# Substitutions in a minibinder against a GAF domain

The surface covered by this binder was a patch of β-strands bordered by loops and short helices, where aromatic and aliphatic side chains lay among charged groups and exposed backbone. It belongs to a GAF domain-containing protein from Alphaproteobacteria. All structures and binding effects described here were computed, and none was measured.

Target sequence: MTDHSAALASFDKAIAAAKGADEAFKALQDLARASVGAKLFTVMLVDMANDVSRRAYTSDPENYPASGTKPINYGPWFDIVHKQRAFFVANTIEDISKVFFDHELINTLGCQSVVNMPIIIRDELVGTMNILDVEGYYTPERVEMVREVLSIPAKLAVLVARG

Starting binder, 68 residues: GVEYSEEEREKLDSPEFRELLRIYNHAEDLADAERRVRAYLAENVAPEDQERYLELFRLYAREYGAEI

This is the structural model for those sequences.
Amino acid sequence: MTDHSAALASFDKAIAAAKGADEAFKALQDLARASVGAKLFTVMLVDMANDVSRRAYTSDPENYPASGTKPINYGPWFDIVHKQRAFFVANTIEDISKVFFDHELINTLGCQSVVNMPIIIRDELVGTMNILDVEGYYTPERVEMVREVLSIPAKLAVLVARG
Amino acid sequence: GVEYSEEEREKLDSPEFRELLRIYNHAEDLADAERRVRAYLAENVAPEDQERYLELFRLYAREYGAEI
């Protein structure tokens, strides 16, 4: 059993002090890096009532800038995170390419694995936390660690970001 | 998934189509994306193909629309 107490204590302090969305999601990024690992980290926020999403936070603003709202890309991938409320996990660039049209950019950034973790609050998909790393990085054990360590903190970060 | 014709696959594999994807991903919002995509198509794609590239982009994004 891996002990994440120090990383969670740091997150607790950071989220208590956070003054807005950027600081809340930065705290979540720091927790993800300290616990599981994330070469690339983003948060997408989803507003299904208005059929829009936006990248609210990014660790790489040059390549994946934070954005205003854009239409949700409904489709098979979205059904996984929304209808099934399941993690999407891929551990090769080939598998990423089946659903990510920007797989060439992802690969150029040194990433060949991804976890998209849905964030569910009040029975609604409010966003995804997205972490990417090298080929094969998100083993079943690491995916369970993401669920254990980051699921609740991600909900807290979203709620703090809302104000 | 969607099956694309040979003509559609040629456009999907084109450098122009990759640039549409990059423009969309880097846009500030939908209005900015529309402006940049239209400007790019006007300058870099033959007029008779511009609407087809836009239609393909919309279909492709639904099929391969996972986001980070």
């Amino acid at each position: 059993m891996t002990d994440h107490s120090a990383a969670l204590a740091s997150f607790d302090k950071a989220i208590a002090a956070a003054k807005g969305a950027d600081e809340a999601f930065k705290a979540l990024q720091d927790l993800a890096r300290a616990s599981v690992g994330a070469k690339l980290f983003t948060v997408m926020l989803v507003d299904m009532a208005n059929d829009v999403s936006r990248r609210a936070y990014t660790s790489d603003p040059e390549n994946y800038p934070a954005s205003g709202t854009k239409p949700i890309n409904y489709g098979p991938w979205f059904d996984i995170v929304h209808k099934q409320r399941a993690f999407f996990v891929a551990n090769t660039i080939e598998d990423i390419s089946k659903v990510f049209f920007d797989h060439e950019l992802i690969n150029t950034l040194g990433c060949q694995s991804v976890v998209n973790m849905p964030i569910i609050i009040r029975d609604e998909l409010v966003g995804t936390m997205n972490i990417l790393d090298v080929e094969g990085y998100y083993t079943p054990e690491r995916v369970e660690m993401v669920r254990e360590v980051l699921s609740i903190p991600a909900k807290l970060a979203v709620l703090v970001a809302r104000g | 998934g969607v099956e694309y014709s040979e003509e559609e696959r040629e456009k999907l594999d084109s450098p122009e189509f990759r640039e549409l994807l990059r423009i969309y991903n880097h846009a500030e919002d939908l209005a900015d994306a529309e402006r940049r995509v239209r400007a790019y198509l006007a300058e870099n794609v033959a007029p008779e193909d511009q609407e087809r590239y836009l239609e393909l982009f919309r279909l492709y994004a639904r099929e391969y629309g996972a986001e980070i």

The binder's second and fourth helices faced the target's Phe101, and its C-terminal tail reached in toward the strands. Each mutant was built on the best design so far, called the reference, and compared with it.

## 1. Val2→Ile and Ala66→Asn

According to the prediction, Val2→Ile and Ala66→Asn together made the binder better at holding the target. Position 2, near the N-terminus, had no steady target contact as either residue. In the tail, Ala66 had rested against the target's Trp77, Val99 and Phe100, with a main-chain hydrogen bond to Val99. Asn66 kept the aromatic contacts and bonded to the Val99 backbone through its side chain. Next door, the binder's Glu67 exchanged a hydrogen bond to target Asn73 for a salt bridge to target Lys70.

Position 66 seemed the likelier contributor, although this mutant could not separate the substitutions. Both were carried forward.

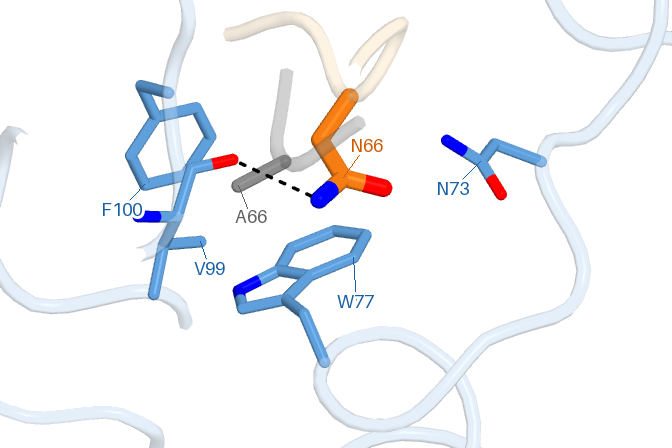
Ala66→Asn, with the old side chain in gray, the new one in orange, and target residues Asn73, Trp77, Val99 and Phe100 in blue. In every panel, a dashed line is a polar contact in that particular model; the description keeps to bonds found in a majority of the models.

## 2. Tyr24→Arg and Tyr64→Trp

The mutant carrying Tyr24→Arg and Tyr64→Trp was expected to bind more weakly than the reference. It could not be placed on the target with confidence, so its contacts were unknown. Previously the binder's Tyr24, in helix 2, had lain against target Lys70 and Phe101, and its Tyr64, in helix 4, also against Phe101. Losing a ring at one position or enlarging it at the other might have disturbed that aromatic cluster. Both tyrosines were retained.

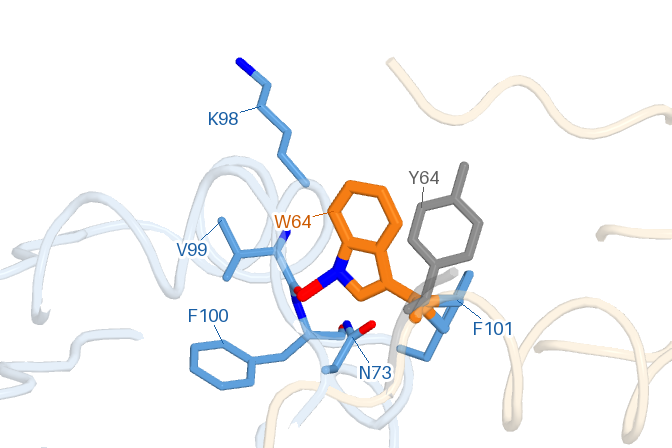
The binder's Tyr64→Trp with target residues Asn73, Lys98, Val99, Phe100 and Phe101.

## 3. Asn25→Val

Asn25→Val, placed in the reference, shifted predicted binding strongly in the favorable direction. In helix 2, Asn25 had hydrogen-bonded to the target's Arg55 and the backbone of its Asn63. Valine gave up those bonds, kept the contact with target Tyr64 and added one with target Asp102. In the tail, the binder's Asn66 gained a hydrogen bond to target Asn73.

A buried amide must shed its water, and its new hydrogen bonds do not always repay that cost. A compact nonpolar group probably suited this spot beside an aromatic ring better. The mutant became the reference.

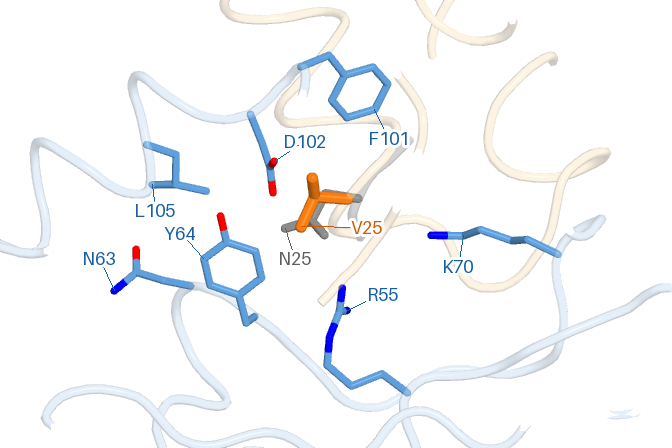
Asn25→Val among target residues Arg55, Asn63, Tyr64, Lys70, Phe101, Asp102 and Leu105.

## 4. Ile68→Pro

With Ile68→Pro, the modelled complex was likely looser than with the reference. The binder's terminal isoleucine had filled a largely hydrophobic pocket formed by the target's Tyr64, Phe100, Ile106, Asn130 and Leu132. Proline kept the backbone hydrogen bond to target Arg55 but no longer reached Asn130, and the binder's Glu67 came away from target Met44. The short ring presumably filled the pocket less well while constraining the tail. Ile68 stayed.

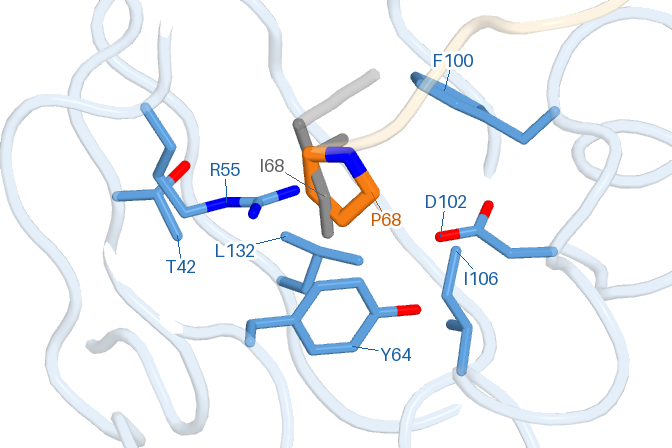
Ile68→Pro with target residues Thr42, Arg55, Tyr64, Phe100, Asp102, Ile106 and Leu132.

## 5. Asn66→Ala

Following Asn66→Ala, the binder was predicted to bind more weakly. Alanine still lay against target Trp77 and Phe100 and recovered its main-chain bond to Val99, but the side-chain bonds to target Asn73 and the Val99 backbone were gone. The binder's Glu67 also lost its salt bridges to target Arg55 and Lys70.

This reversal tested position 66 alone and supported a real contribution from the asparagine, perhaps partly through holding its neighbor in place. Asn66 was kept.

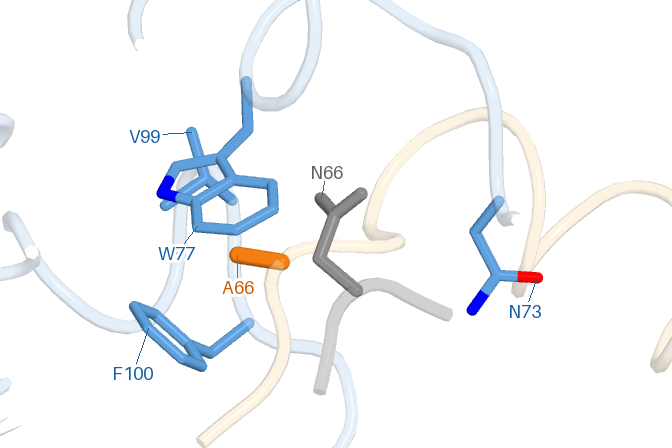
Asn66→Ala beside target residues Asn73, Trp77, Val99 and Phe100.

## 6. Ala61→Ile

After Ala61→Ile, computed binding to the target was enhanced. From helix 4, alanine had only grazed the target's Asn73 and Phe101, whereas isoleucine packed against the Phe101 ring. The binder's Val25 also came to touch that ring, while losing its backbone bond to target Lys70. The larger side chain apparently filled a gap between the helix and the phenylalanine, and it was carried forward.

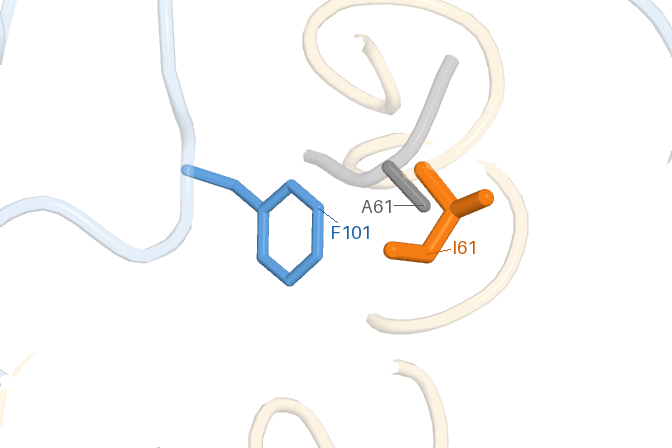
Ala61→Ile next to the target's Phe101.

## 7. Val45→Ala

In the prediction, Val45→Ala left the binder no better or worse at holding the target. Neither side chain made steady contact with the target from this loop position, so trimming it had no obvious way to affect the interface. The reference was unchanged.

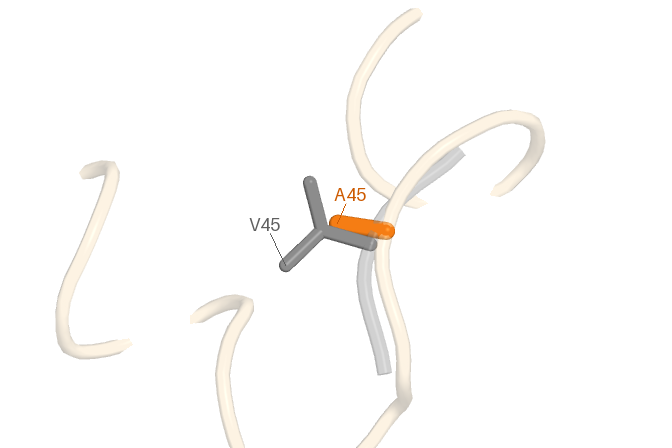
Val45→Ala, with no target residue close enough to be drawn.

## 8. Leu21→Phe

The Leu21→Phe mutant was expected to bind on par with the reference. Both residues packed against target Phe101 from helix 2. The aromatic ring found no additional partner, which suggested that extra bulk was tolerated here but had little to offer. It was not adopted.

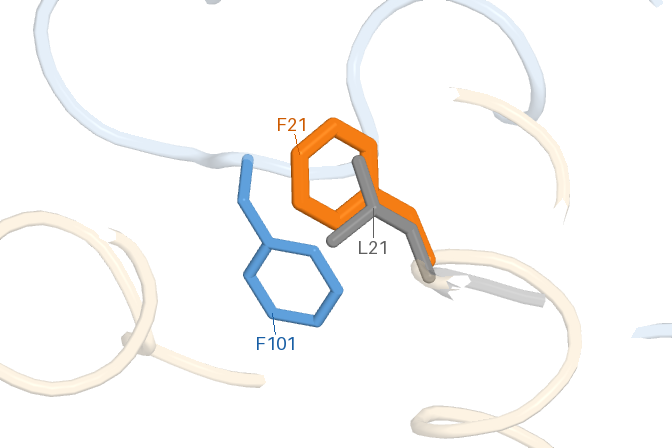
Leu21→Phe beside the target's Phe101.

## 9. Arg62→Glu

Introducing Arg62→Glu left predicted binding about where it was. This helix 4 position only brushed target Asn73 with either side chain, and the one contact gained lay elsewhere, between the binder's Glu67 and target Phe101. Tolerance of a charge reversal fitted a residue at the margin of the interface. Arg62 remained.

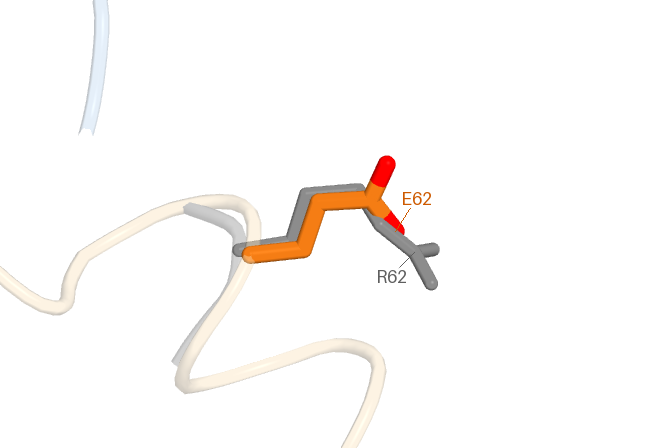
Arg62→Glu, shown without target residues because none lies near enough.

## 10. Glu67→Ser

The complex bearing Glu67→Ser was modelled as looser than that of the reference. The tail glutamate had lain against target Met44 and formed salt bridges with target Arg55 and Lys70. Serine managed a hydrogen bond to Arg55 and a contact with target Phe101, while the binder's Asn66 lost its bond to the target's Val99 backbone. A short, neutral hydroxyl was probably a poor replacement for a carboxylate that could span those basic side chains. Glu67 was retained.

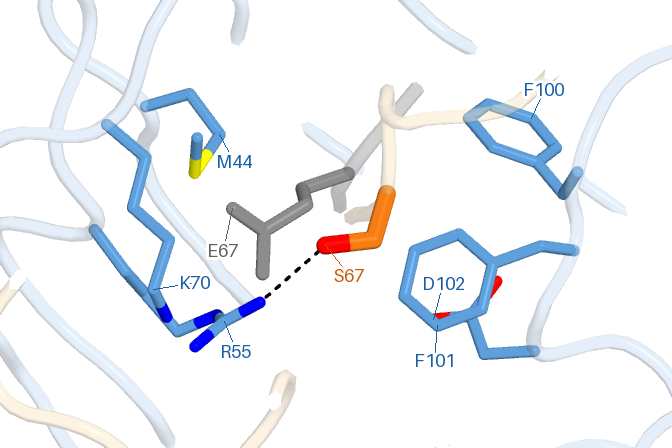
Glu67→Ser with target residues Met44, Arg55, Lys70, Phe100, Phe101 and Asp102.

## 11. Tyr64→Phe

With Tyr64→Phe, the binder was predicted to bind about as strongly as before. In this comparison both rings made only light contact with the target's Asn73, Lys98, Val99 and Phe101, and phenylalanine lost a glancing contact with Phe100. The hydroxyl therefore seemed to contribute little. The binder kept its tyrosine.

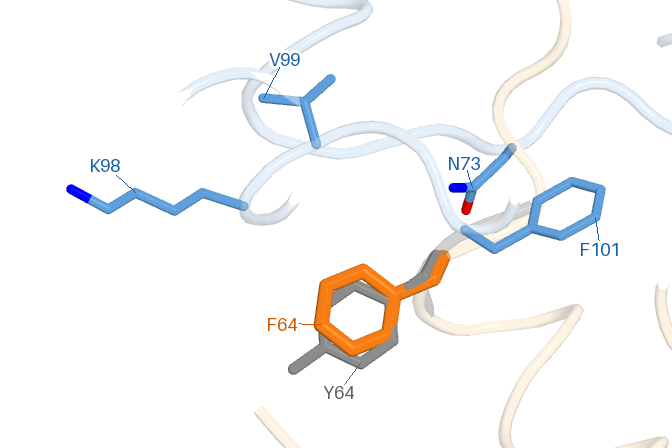
The binder's Tyr64→Phe near target residues Asn73, Lys98, Val99 and Phe101.

## 12. Leu21→Val

Following Leu21→Val, predicted binding was strengthened. Valine preserved leucine's contact with target Phe101 and added one with Asp102. Other binder residues gained too: Val25 reached target Leu105, His26 bonded to the target's Asn63 backbone, and Tyr64 packed against target Lys98.

Since phenylalanine had been neutral here, bulk was not simply penalized. The short, β-branched valine may instead have let helix 2 settle more snugly than either larger residue allowed. This mutant became the reference.

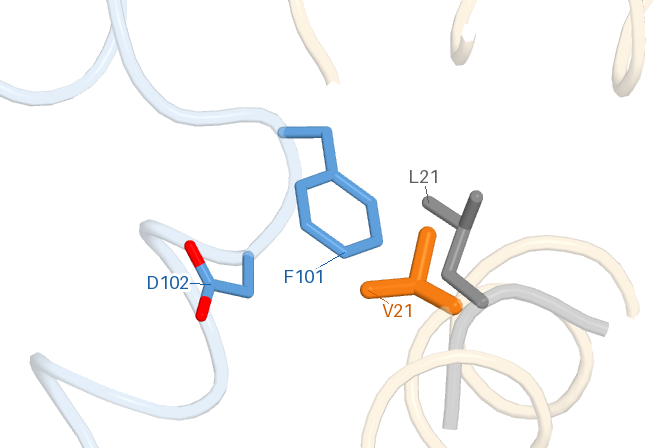
Leu21→Val with the target's Phe101 and Asp102.

## 13. Ala27→Pro and Asp29→Ser

Ala27→Pro with Asp29→Ser made the binder much worse at holding the target, according to the prediction. No reliable bound arrangement emerged. Both positions lay in the loop after helix 2, where Ala27 had made a backbone hydrogen bond to target Lys70 and Asp29 had just skimmed target Thr69 and Lys70.

Proline lacks an amide hydrogen and restricts the backbone, so it might have distorted this loop. Removing an acid near the lysine might also have mattered, and the effects could not be separated. Neither substitution was kept.

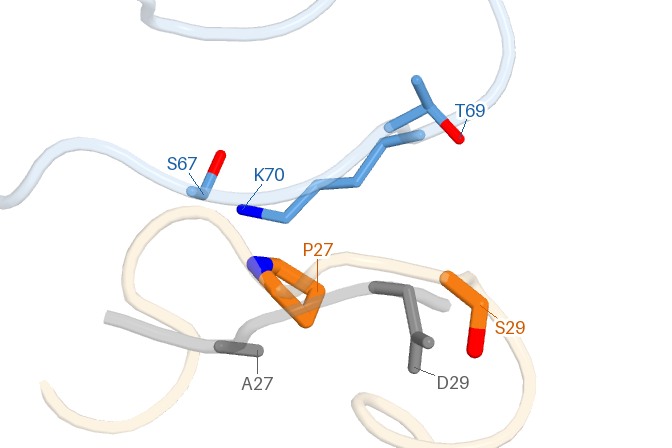
Ala27→Pro and Asp29→Ser, laid onto the reference's pose, with target residues Ser67, Thr69 and Lys70.

## 14. His26→Phe

For the His26→Phe mutant, expected binding was comparable to the reference. At the end of helix 2, phenylalanine lay against target Asn63 and Pro65 as histidine had, but could not hydrogen-bond to the Asn63 backbone. The binder's Val25 regained its backbone bond to target Lys70, while some packing elsewhere lapsed. A flat ring seemed sufficient at this position, and His26 stayed.

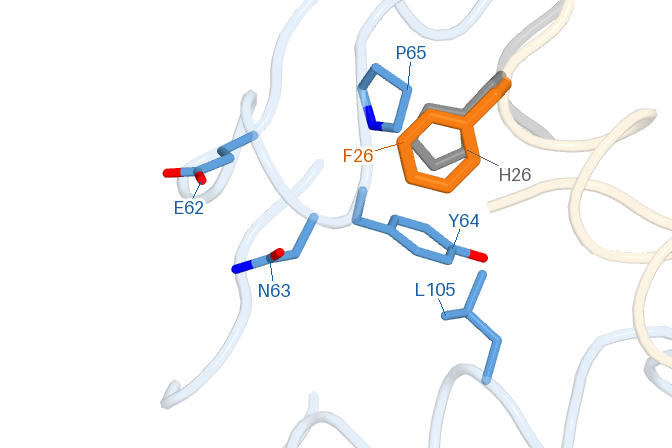
His26→Phe with target residues Glu62, Asn63, Tyr64, Pro65 and Leu105.

## 15. Asn66→Ser

Placed in the reference, Asn66→Ser shifted computed binding unfavorably. Serine still touched target Trp77 and Phe100 and made main-chain bonds to target Val99 and Phe101, but it lost the amide's bonds to target Asn73 and the Val99 backbone. The binder's Tyr64 also gave up its main-chain bond to Phe101.

Together with the alanine result, this suggested that polarity alone was insufficient and that the site favored the reach of the amide. Asn66 was retained.

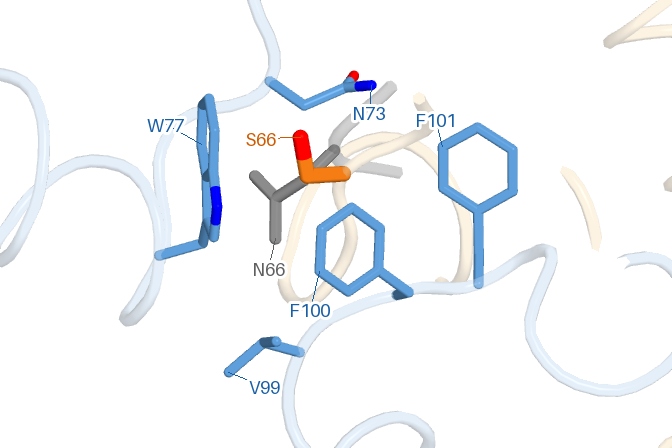
Asn66→Ser among target residues Asn73, Trp77, Val99, Phe100 and Phe101.

## 16. Ala27→Tyr and Glu67→Gln

With Ala27→Tyr and Glu67→Gln, the predicted complex was much looser than with the reference. Tyr27 kept the backbone bond to target Lys70. Gln67, however, left the target's Met44, Arg55 and Lys70 for Trp77, Phe100, Val99 and Asn116, implying a rearranged tail. The binder's His26 also lost its hold on target Asn63.

Loss of the salt bridges would agree with the serine result at position 67, but the bulky tyrosine could have shared responsibility. Neither substitution was carried forward.

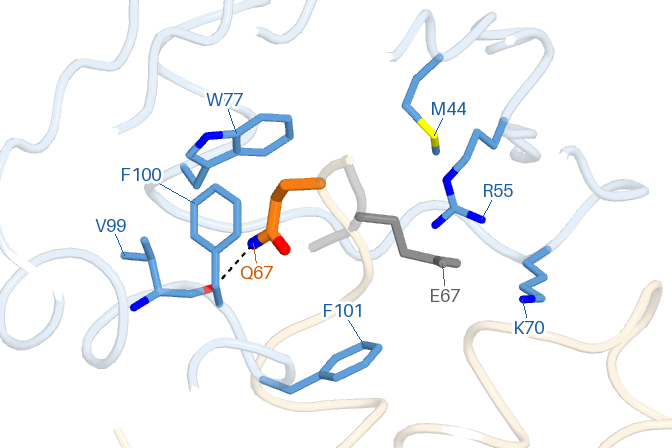
Glu67→Gln with target residues Met44, Arg55, Lys70, Trp77, Val99, Phe100 and Phe101.

## 17. Ile68→Phe

Following Ile68→Phe, modelled binding was about as strong as before. Phenylalanine kept the isoleucine's pocket contacts, extended to the target's strand residues Leu40 and Thr42, and added a backbone bond to Thr42. The contacts did not explain why this brought no gain. The pocket evidently accepted either large hydrophobic residue, and Ile68 remained.

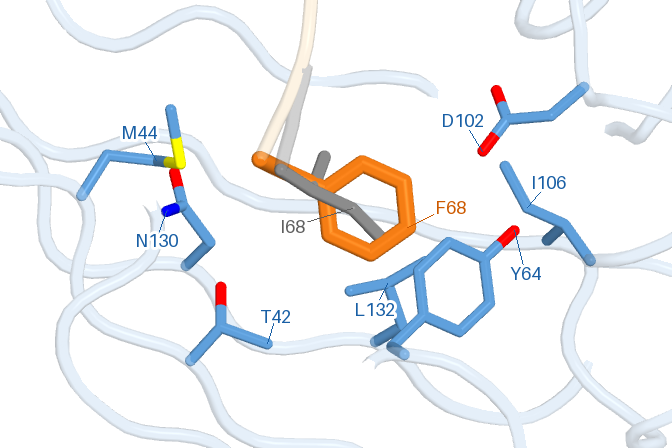
Ile68→Phe with target residues Thr42, Met44, Tyr64, Asp102, Ile106, Asn130 and Leu132.

## The resulting design

The best design overall was mutant 12, which combined Val2→Ile, Leu21→Val, Asn25→Val, Ala61→Ile and Ala66→Asn. It had a confidently modelled interface and was predicted to bind far better than the starting design.

Final sequence: GIEYSEEEREKLDSPEFRELVRIYVHAEDLADAERRVRAYLAENVAPEDQERYLELFRLYIREYGNEI

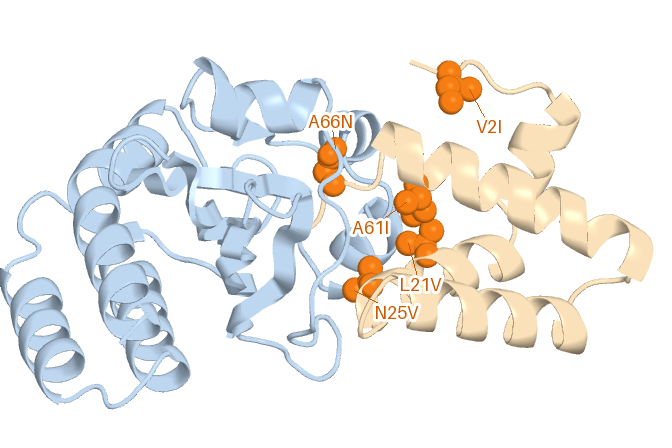
The whole final complex, with the target in pale blue, the binder in pale orange, and side chains that differ from the start as orange spheres.

## What this target wants from a binder

The predictions favored close nonpolar packing around the target's Phe101, with valine at binder positions 21 and 25 and isoleucine at 61, alongside tyrosines 24, 60 and 64. Valine in place of asparagine at 25 gave the largest predicted gain, despite sacrificing hydrogen bonds.

In the binder's tail, they favored an amide at 66 for target Asn73 and the Val99 backbone, a carboxylate at 67 for target Arg55 and Lys70, and isoleucine or phenylalanine at 68 for the hydrophobic pocket. The binder's Arg18–target Glu104 salt bridge and its Glu28–target Gly68 backbone pairing were present at both start and finish, but were never tested directly.

The predictions argued against alanine or serine at binder position 66, serine at 67 and proline at 68. The paired substitutions at 24 and 64, 27 and 29, and 27 and 67 were also unfavorable, although no member was tested alone. The substitutions tried at 45 and 62, and phenylalanine at 21, 26 or 64, made little predicted difference.